# Nanobody edits against a Microbacteriaceae Fe-S oxidoreductase

Target, an Fe-S oxidoreductase from Microbacteriaceae (possibly a single domain): MQLGTRWAAGAEPPARLTPEFIAQLRAVEADLPPDEEGIAQWTLTWLDGRPVAELDTGVIVTLDHTGGVVVRHDDEDEFG

Starting nanobody, numbered sequentially along the chain: QVQLQESGGGLVQPGGSLRLSCAASGFLSRNTVLNWVRQAPGEGREWVSSILAGSGRTYYADSVKGRFTIARDNVKNTLYLLMDSLKSDDTAVYYCARKVVRATGGATSETSWGQGTQVTVSS

This is the structural model for those sequences.
Amino acid sequence: MQLGTRWAAGAEPPARLTPEFIAQLRAVEADLPPDEEGIAQWTLTWLDGRPVAELDTGVIVTLDHTGGVVVRHDDEDEFG
Amino acid sequence: QVQLQESGGGLVQPGGSLRLSCAASGFLSRNTVLNWVRQAPGEGREWVSSILAGSGRTYYADSVKGRFTIARDNVKNTLYLLMDSLKSDDTAVYYCARKVVRATGGATSETSWGQGTQVTVSS
Repeated sequence: MQLGTRWAAGAEPPARLTPEFIAQLRAVEADLPPDEEGIAQWTLTWLDGRPVAELDTGVIVTLDHTGGVVVRHDDEDEFG
Repeated sequence: QVQLQESGGGLVQPGGSLRLSCAASGFLSRNTVLNWVRQAPGEGREWVSSILAGSGRTYYADSVKGRFTIARDNVKNTLYLLMDSLKSDDTAVYYCARKVVRATGGATSETSWGQGTQVTVSS
């Protein structure tokens, strides 16, 4: 089990993330309602060397088999 | 319906420059990422650069940083890639892509791709 890193949406993400990955995090944050900015938390974990960033809203940013950045949604019942 | 059309590719010598254009129809929301992605023969697609429609922040792959510039003309709804100091390794089909991402459930993220424009760097 790897320890996760948490930070608020909009804050500087952890080092070691690629610019492509960071661009996707920022785009997700741009879709947040104003009352969620700065409150929603990213949690970064590492799975077999691949970053997995999950936002409290249930969106996940990670890599596919080719190393491309993908955005997935775990569950539709996590909206307000 | 979003449609993307690239242009500006061609044959150039090493050290040369090109400007690629991508005409984008349709509305661009603040949660949109506009991207350049390239594919060399026999290889997978390689991300090159992104610009965020909301903030205008730009991001570059290490392989092109300092040589390529992504830019957007909001009036013309056109995405550009200014490529300087071209090398043979930059030979590829270049695609623009529009990715709309969602922060919450109820909708999925969408990606739209253009048809591609060929860039060949050869002496």

All structures and binding outcomes here are computed predictions, with nothing measured experimentally.

## Trial 1: K99->L/V101->I

In the binder's CDR3, K99 hydrogen-bonds to target Q24 and the V69 backbone, while V101 rests against target A27, V28 and V71. The edits are predicted to diminish binding sharply relative to the starting design, which remains the reference. The variant cannot be placed reliably on the target. Leucine lacks lysine's hydrogen-bonding tip and isoleucine adds bulk, so either could contribute.

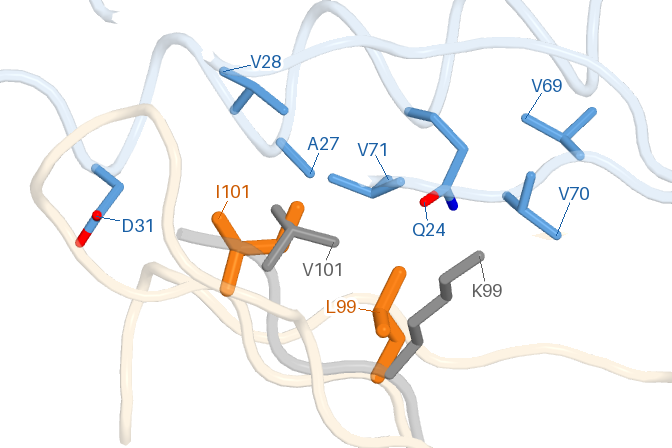
K99->L/V101->I laid onto the reference pose near target Q24, V28 and V69, with old side chains gray, new ones orange and target residues blue. In every panel, a dashed line is a polar contact in that particular model; the discussion ignores those that don't recur across predictions.

## Trial 2: L52->V/G106->E

L52 in CDR2 lies against target helix residues A23 and R26, and G106 in CDR3 grazes target E76. Predicted binding is weaker. V52 keeps both partners, but E106 finds no lasting contact and binder A107 loses its backbone hydrogen bond to target H73. An added negative charge near the target's acidic tail may push the loop away.

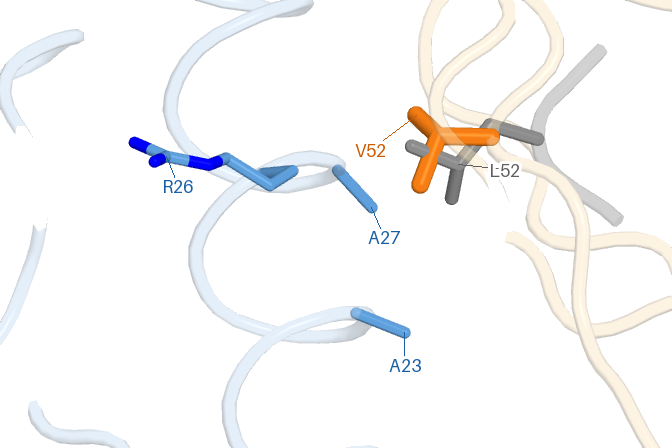
L52->V beside target A23, R26 and A27.

## Trial 3: R30->K/V101->A/A107->Q

R30 in CDR1 touches target A30 and bonds to its backbone. V101 meets target A27, V28 and V71, and A107 has a backbone hydrogen bond with target H73. The combination is predicted to boost binding and becomes the reference.

K30 preserves arginine's contacts, A101 keeps target V28 and V71, and Q107 only brushes target H73. Binder V33 replaces K99 against target Q24, and binder S109 gains a hydrogen bond to the target V71 backbone. The smaller residue at 101 may let the surfaces settle together, though no edit is isolated.

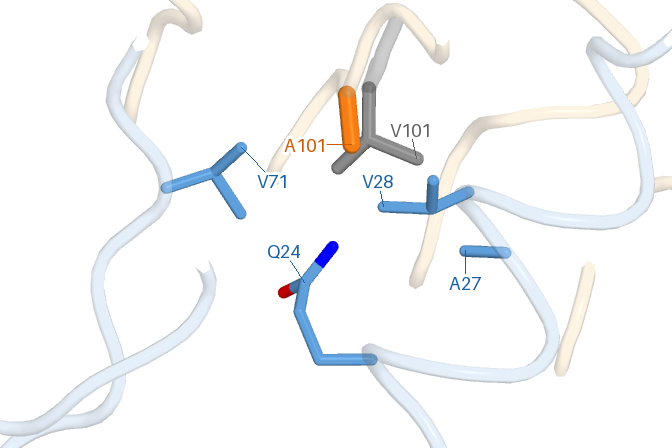
V101->A among target Q24, A27, V28 and V71.

## Trial 4: V33->L/S50->E/T108->V

Binder V33 sits against target Q24, S50 skims target A23, and T108 lightly meets target H73 and E76. Predicted binding is much weaker, and no dependable complex emerges. Leucine and glutamate may be too long for the space facing the target helix, where a buried charge would also be costly.

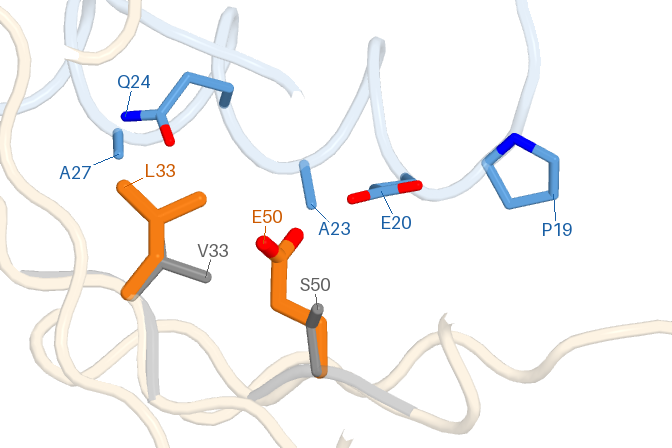
V33->L/S50->E laid onto the reference pose near target E20, A23 and Q24.

## Trial 5: K30->L/N31->H/S50->I

Binder K30 bonds to the backbone of target A30, N31 leans on target D31, and S50 just reaches target A23. These edits are predicted to diminish binding greatly. With the pose uncertain, the loss of lysine's hydrogen bond and crowding at 31 or 50 are only possible explanations.

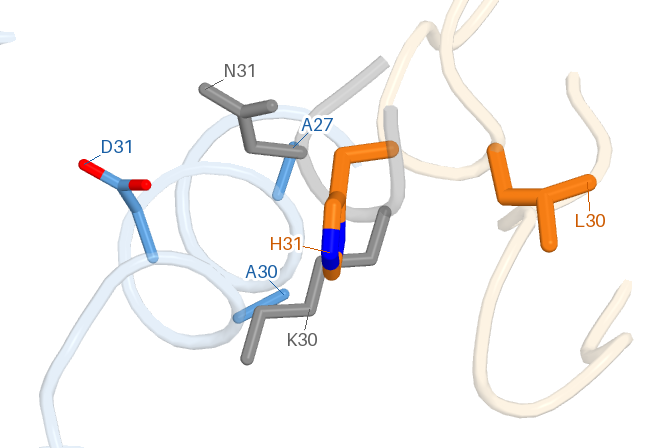
K30->L/N31->H overlaid on the reference pose beside target A27, A30 and D31.

## Trial 6: N31->Y/S50->N/A103->E

Binder N31 contacts target D31, and S50 grazes target A23. A103 in CDR3 nestles among target V28, D31 and L32, with backbone hydrogen bonds to target D31 and T57. The variant has far weaker predicted binding and no trustworthy pose. Glutamate probably suits this snug, partly hydrophobic site poorly, especially beside an aspartate, though the other edits also add bulk.

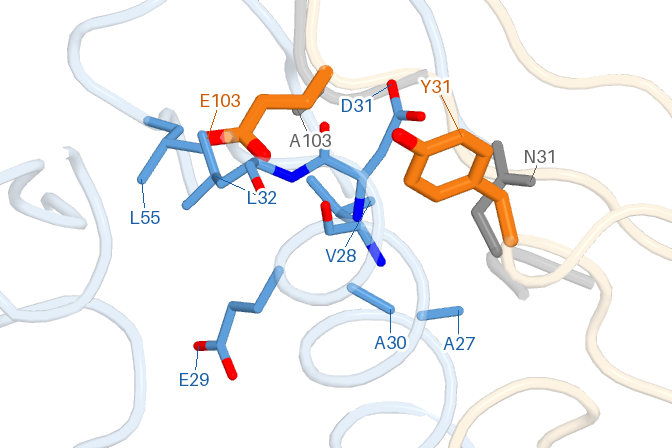
N31->Y/A103->E laid onto the reference pose near target V28, D31 and L32.

## Trial 7: N31->L/L52->W/A103->Y

All three binder positions face the target helix: N31 at target D31, L52 at target A23 and R26, and A103 at target V28, D31 and L32. Predicted binding is much weaker. No reliable contacts can be assigned, but two large aromatic groups could hold the loops off the helix.

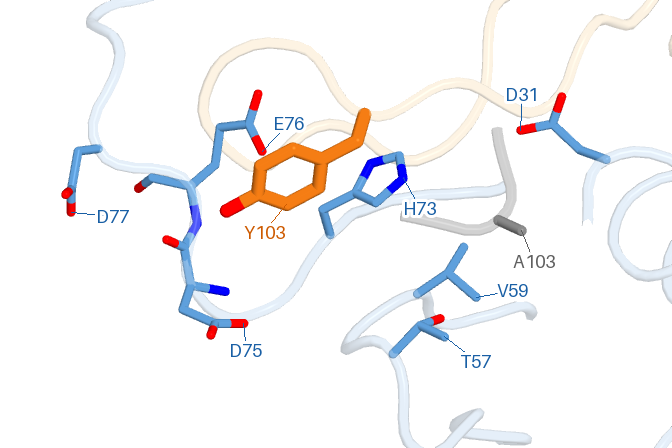
A103->Y overlaid on the reference pose near target D31, T57, V59 and H73.

## Trial 8: N31->G/K99->Q/R102->T

Binder N31 touches target D31, K99 bonds to the target V69 backbone, and R102 skims target V28, D31 and V59. Together the edits are predicted to diminish binding severely, leaving the pose unresolved. Removing two positive charges from CDR3 plausibly reduces attraction to this acidic target.

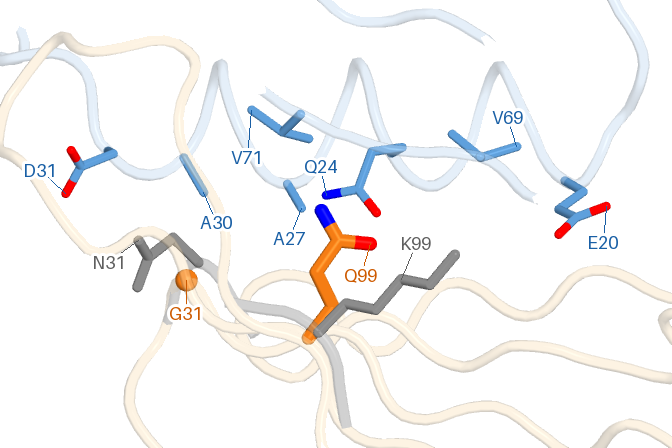
N31->G/K99->Q laid onto the reference pose near target E20, Q24, D31 and V69.

## Trial 9: Y59->W/A101->V/T104->V

Y59 in CDR2 covers target P19, I22 and A23, and A101 meets target V28 and V71. T104 touches target T57 and has a backbone hydrogen bond with target H73. Predicted binding is far weaker, with no convincing placement. Valine at 101 is accommodated in the starting design, so the larger ring at 59 or the lost hydroxyl at 104 probably contributes.

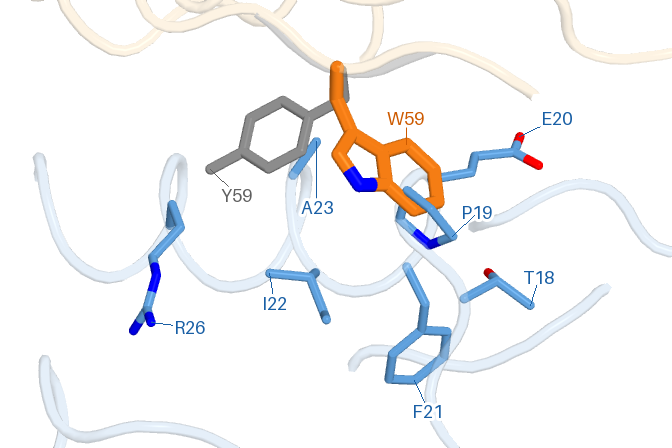
Y59->W overlaid on the reference pose near target P19, I22, A23 and R26.

## Trial 10: K99->S/G106->K/Q107->H

Binder K99 bonds to the target V69 backbone, G106 has no consistent partner, and Q107 brushes target H73. Predicted binding is essentially unchanged, so the reference stays.

S99 loses the bond and only grazes target Q24, which binder V33 no longer rests against. K106 forms a salt bridge with target D77, while H107 stays marginal. The new bridge may offset the losses, and lysine at 99 appears dispensable in this combination.

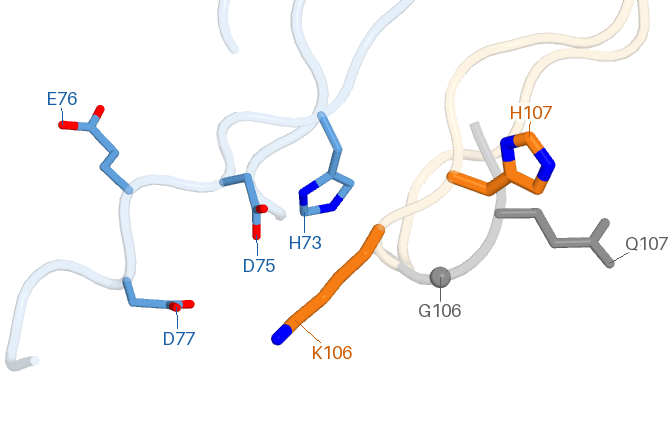
G106->K/Q107->H beside target H73, D75, E76 and D77.

## Trial 11: K30->D/N31->G/Q107->A

Binder K30 and N31 engage target A30 and D31 at the helix end, while Q107 lightly touches target H73. The set is predicted to diminish binding. All three new residues make only glancing contacts, and the hydrogen bond to target A30 disappears. Aspartate at 30 may also be repelled by target D31.

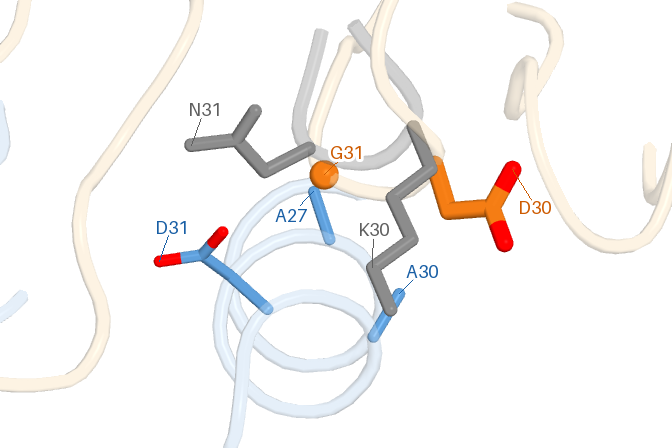
K30->D/N31->G beside target A27, A30 and D31.

## Trial 12: T104->S/G105->A

Binder T104 rests on target T57 and has a backbone hydrogen bond with target H73, while G105 skims both. Predicted binding is stronger, and this variant becomes the reference.

S104 keeps the bond but gives up the packing, and A105 lightly meets target T57, V59, H73 and D75. Binder Q107 and S109 gain backbone hydrogen bonds with target H73, S109 releases its bond to target V71, and N31 reaches target A30. Removing a branch at 104 and restraining 105 may together align CDR3 with the target strand.

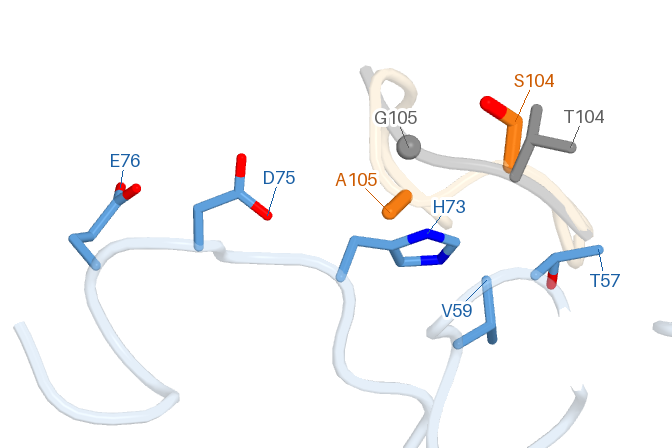
T104->S/G105->A near target T57, V59, H73 and D75.

## Trial 13: N31->G/K99->Q/Q107->A

Each binder residue has a hydrogen bond: N31 with target D31, K99 with the target V69 backbone, and Q107 a backbone bond with target H73. Predicted binding is much weaker, and the complex is poorly defined. Trial 11 retains a pose with the same edits at 31 and 107, which casts suspicion on K99->Q, although the backgrounds differ.

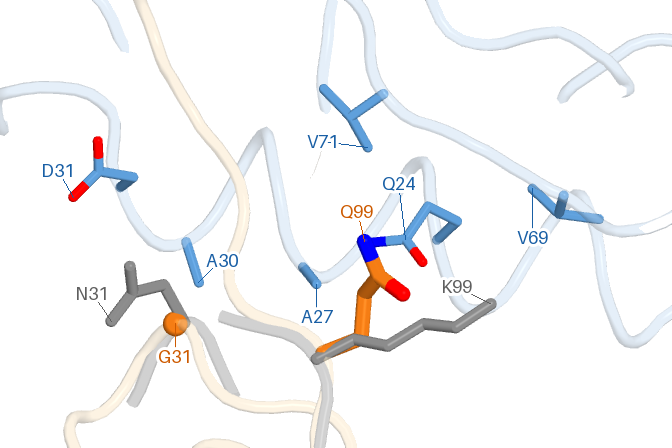
N31->G/K99->Q laid onto the reference pose near target Q24, A30, D31 and V69.

## Trial 14: R102->S/Q107->Y

Binder R102 now forms a salt bridge with target D31, and Q107 has its backbone bond with target H73. The pair is predicted to diminish binding. S102 substitutes a hydrogen bond for the bridge, and Y107 merely grazes target H73 and E76. Binder N31 loses its bond to target D31 and contact with target A30, and S109 its backbone bond with target H73. The loops appear to loosen at both helix and strand.

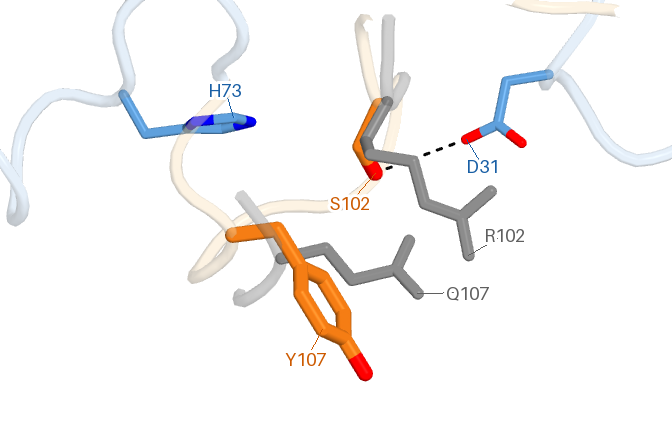
R102->S/Q107->Y beside target D31 and H73.

## Trial 15: N31->G/S50->G/R57->E

Binder N31 touches target A30 and bonds to target D31, S50 skims target A23, and R57 lies near the similarly charged target R26. The edits are predicted to boost binding, and all three pass into the reference.

G31 makes only light contacts, and G50 and E57 have no lasting partners. Binder L52 shifts from target A23 to A27, and binder K99 gains a salt bridge with target E20. Relief of the arginine repulsion and extra room from the glycines are both plausible causes, but cannot be separated.

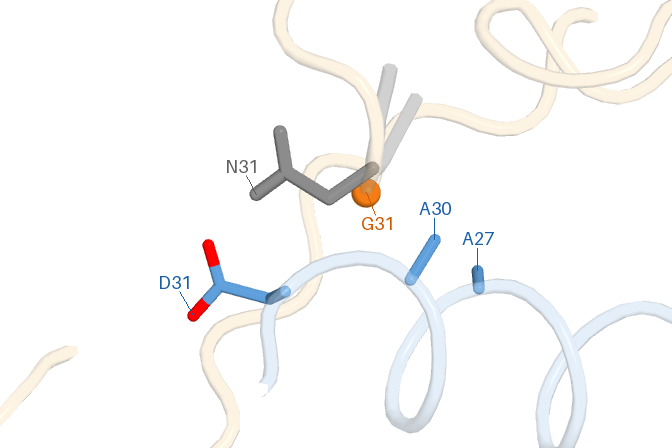
N31->G near target A27, A30 and D31.

## Trial 16: K30->G/R102->T/A105->G

Binder K30 rests against target A30, R102 pairs with target D31, and A105 meets target G58. With all three shortened, predicted binding is weaker. G30 hardly reaches the helix, while T102 and G105 disengage. Binder K99 loses its bridge to target E20, and S109 trades its bonds with target H73 for one to the target V71 backbone. Lost charge pairing and packing likely outweigh that gain.

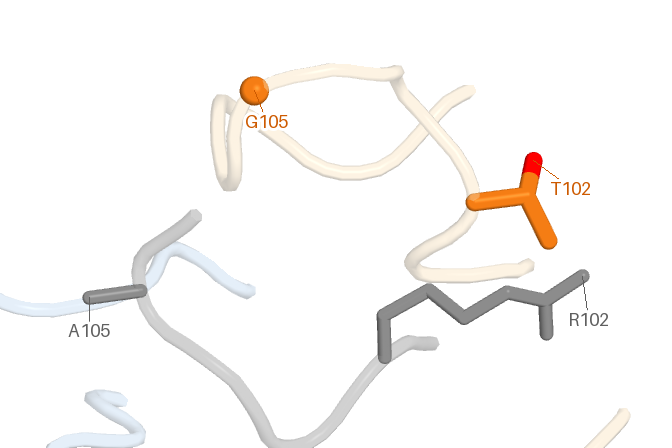
R102->T/A105->G, with the reference binder laid onto the new pose and no target residue near enough to draw.

## Trial 17: Y59->I/A101->G/S104->T

Binder Y59 covers target P19, I22 and A23, A101 contacts target A27 and V28, and S104 has a backbone bond with target H73. This combination is predicted to diminish binding greatly.

I59 keeps the same partners, but G101 and T104 make only faint contact. Binder R102 and A103 lose their bonds with target D31, and A103 leaves target V28. Gains elsewhere, including a salt bridge from binder E57 to target R26, do not compensate. The likely problem is that CDR3 loses its hold on the helix end.

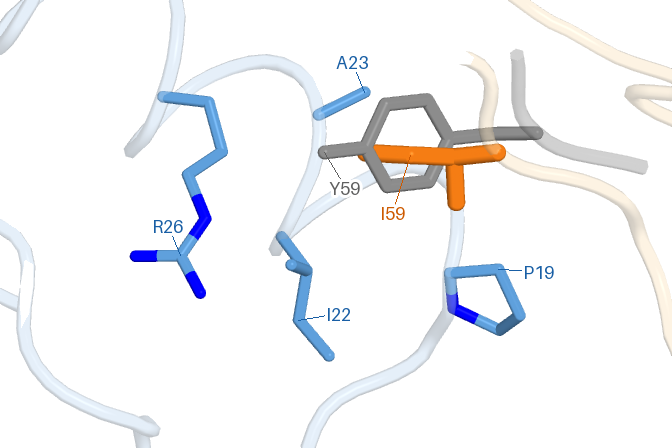
Y59->I against target P19, I22, A23 and R26.

## Trial 18: G31->E/L52->A/S109->T

Binder G31 skims target A27, A30 and D31, and L52 lies against target R26 and A27. S109 touches target V71 and bonds with target H73. Predicted binding is far weaker.

E31 presses a negative charge against target D31, A52 scarcely reaches target R26, and binder A103 loses target V28 and D31. T109 hydrogen-bonds to target V71, and binder G106 and Q107 pair backbone to backbone with target H73. Extra strand pairing apparently cannot make up for repulsion and lost packing along the helix.

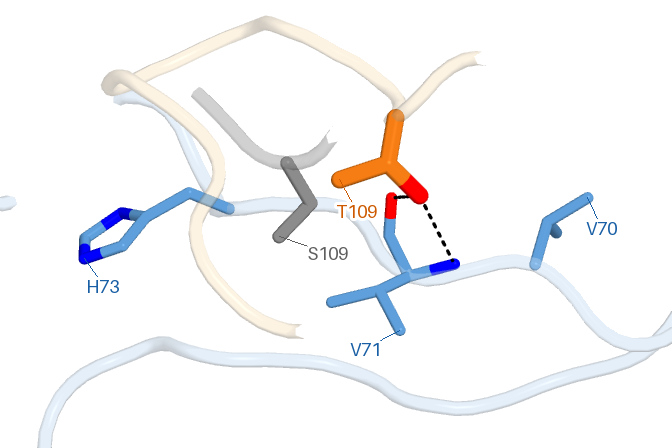
S109->T beside target V70, V71 and H73.

## The resulting design

The best design is the reference from trial 15, carrying R30->K/N31->G/S50->G/R57->E/V101->A/T104->S/G105->A/A107->Q. Its predicted binding is far stronger than that of the starting design, and its interface is modelled with moderate confidence.

Final sequence: QVQLQESGGGLVQPGGSLRLSCAASGFLSKGTVLNWVRQAPGEGREWVSGILAGSGETYYADSVKGRFTIARDNVKNTLYLLMDSLKSDDTAVYYCARKVARASAGQTSETSWGQGTQVTVSS

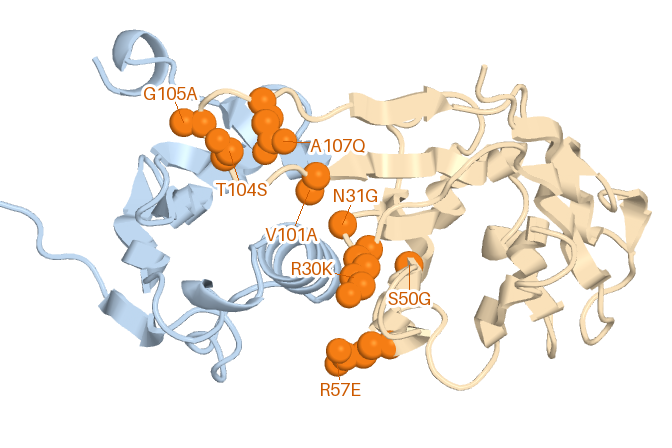
The whole final complex, with the target pale blue, the binder pale orange and side chains that differ from the start as orange spheres.

## What this target wants from a binder

Since every trial combines edits, preferences at single positions are inferences. The predictions favor a hydrophobic surface along the target helix from P19 to D31. Binder W47, Y59 and L52 cover its beginning and middle together with V33, while the small A101 and A103 fit around target V28. Compact residues also appear to suit binder positions 31 and 50.

Around that surface, the predictions favor complementary charge: binder K99 pairing with target E20, R102 with target D31, and glutamate rather than arginine at binder 57 near target R26. A long basic side chain at binder 30 suits the helix end at target A30. At the target strand, binder S104, Q107 and S109 make backbone hydrogen bonds with target H73, an arrangement that small side chains at 104 and 105 may support.

The predictions disfavor combinations that add bulk at binder 31, 50 or 103, place acidic residues near target D31 or the acidic tail, or remove CDR3's positive charges without compensation. Trimming too far, to alanine at binder 52 or glycine at 101, also accompanies lost helix packing and much weaker predicted binding.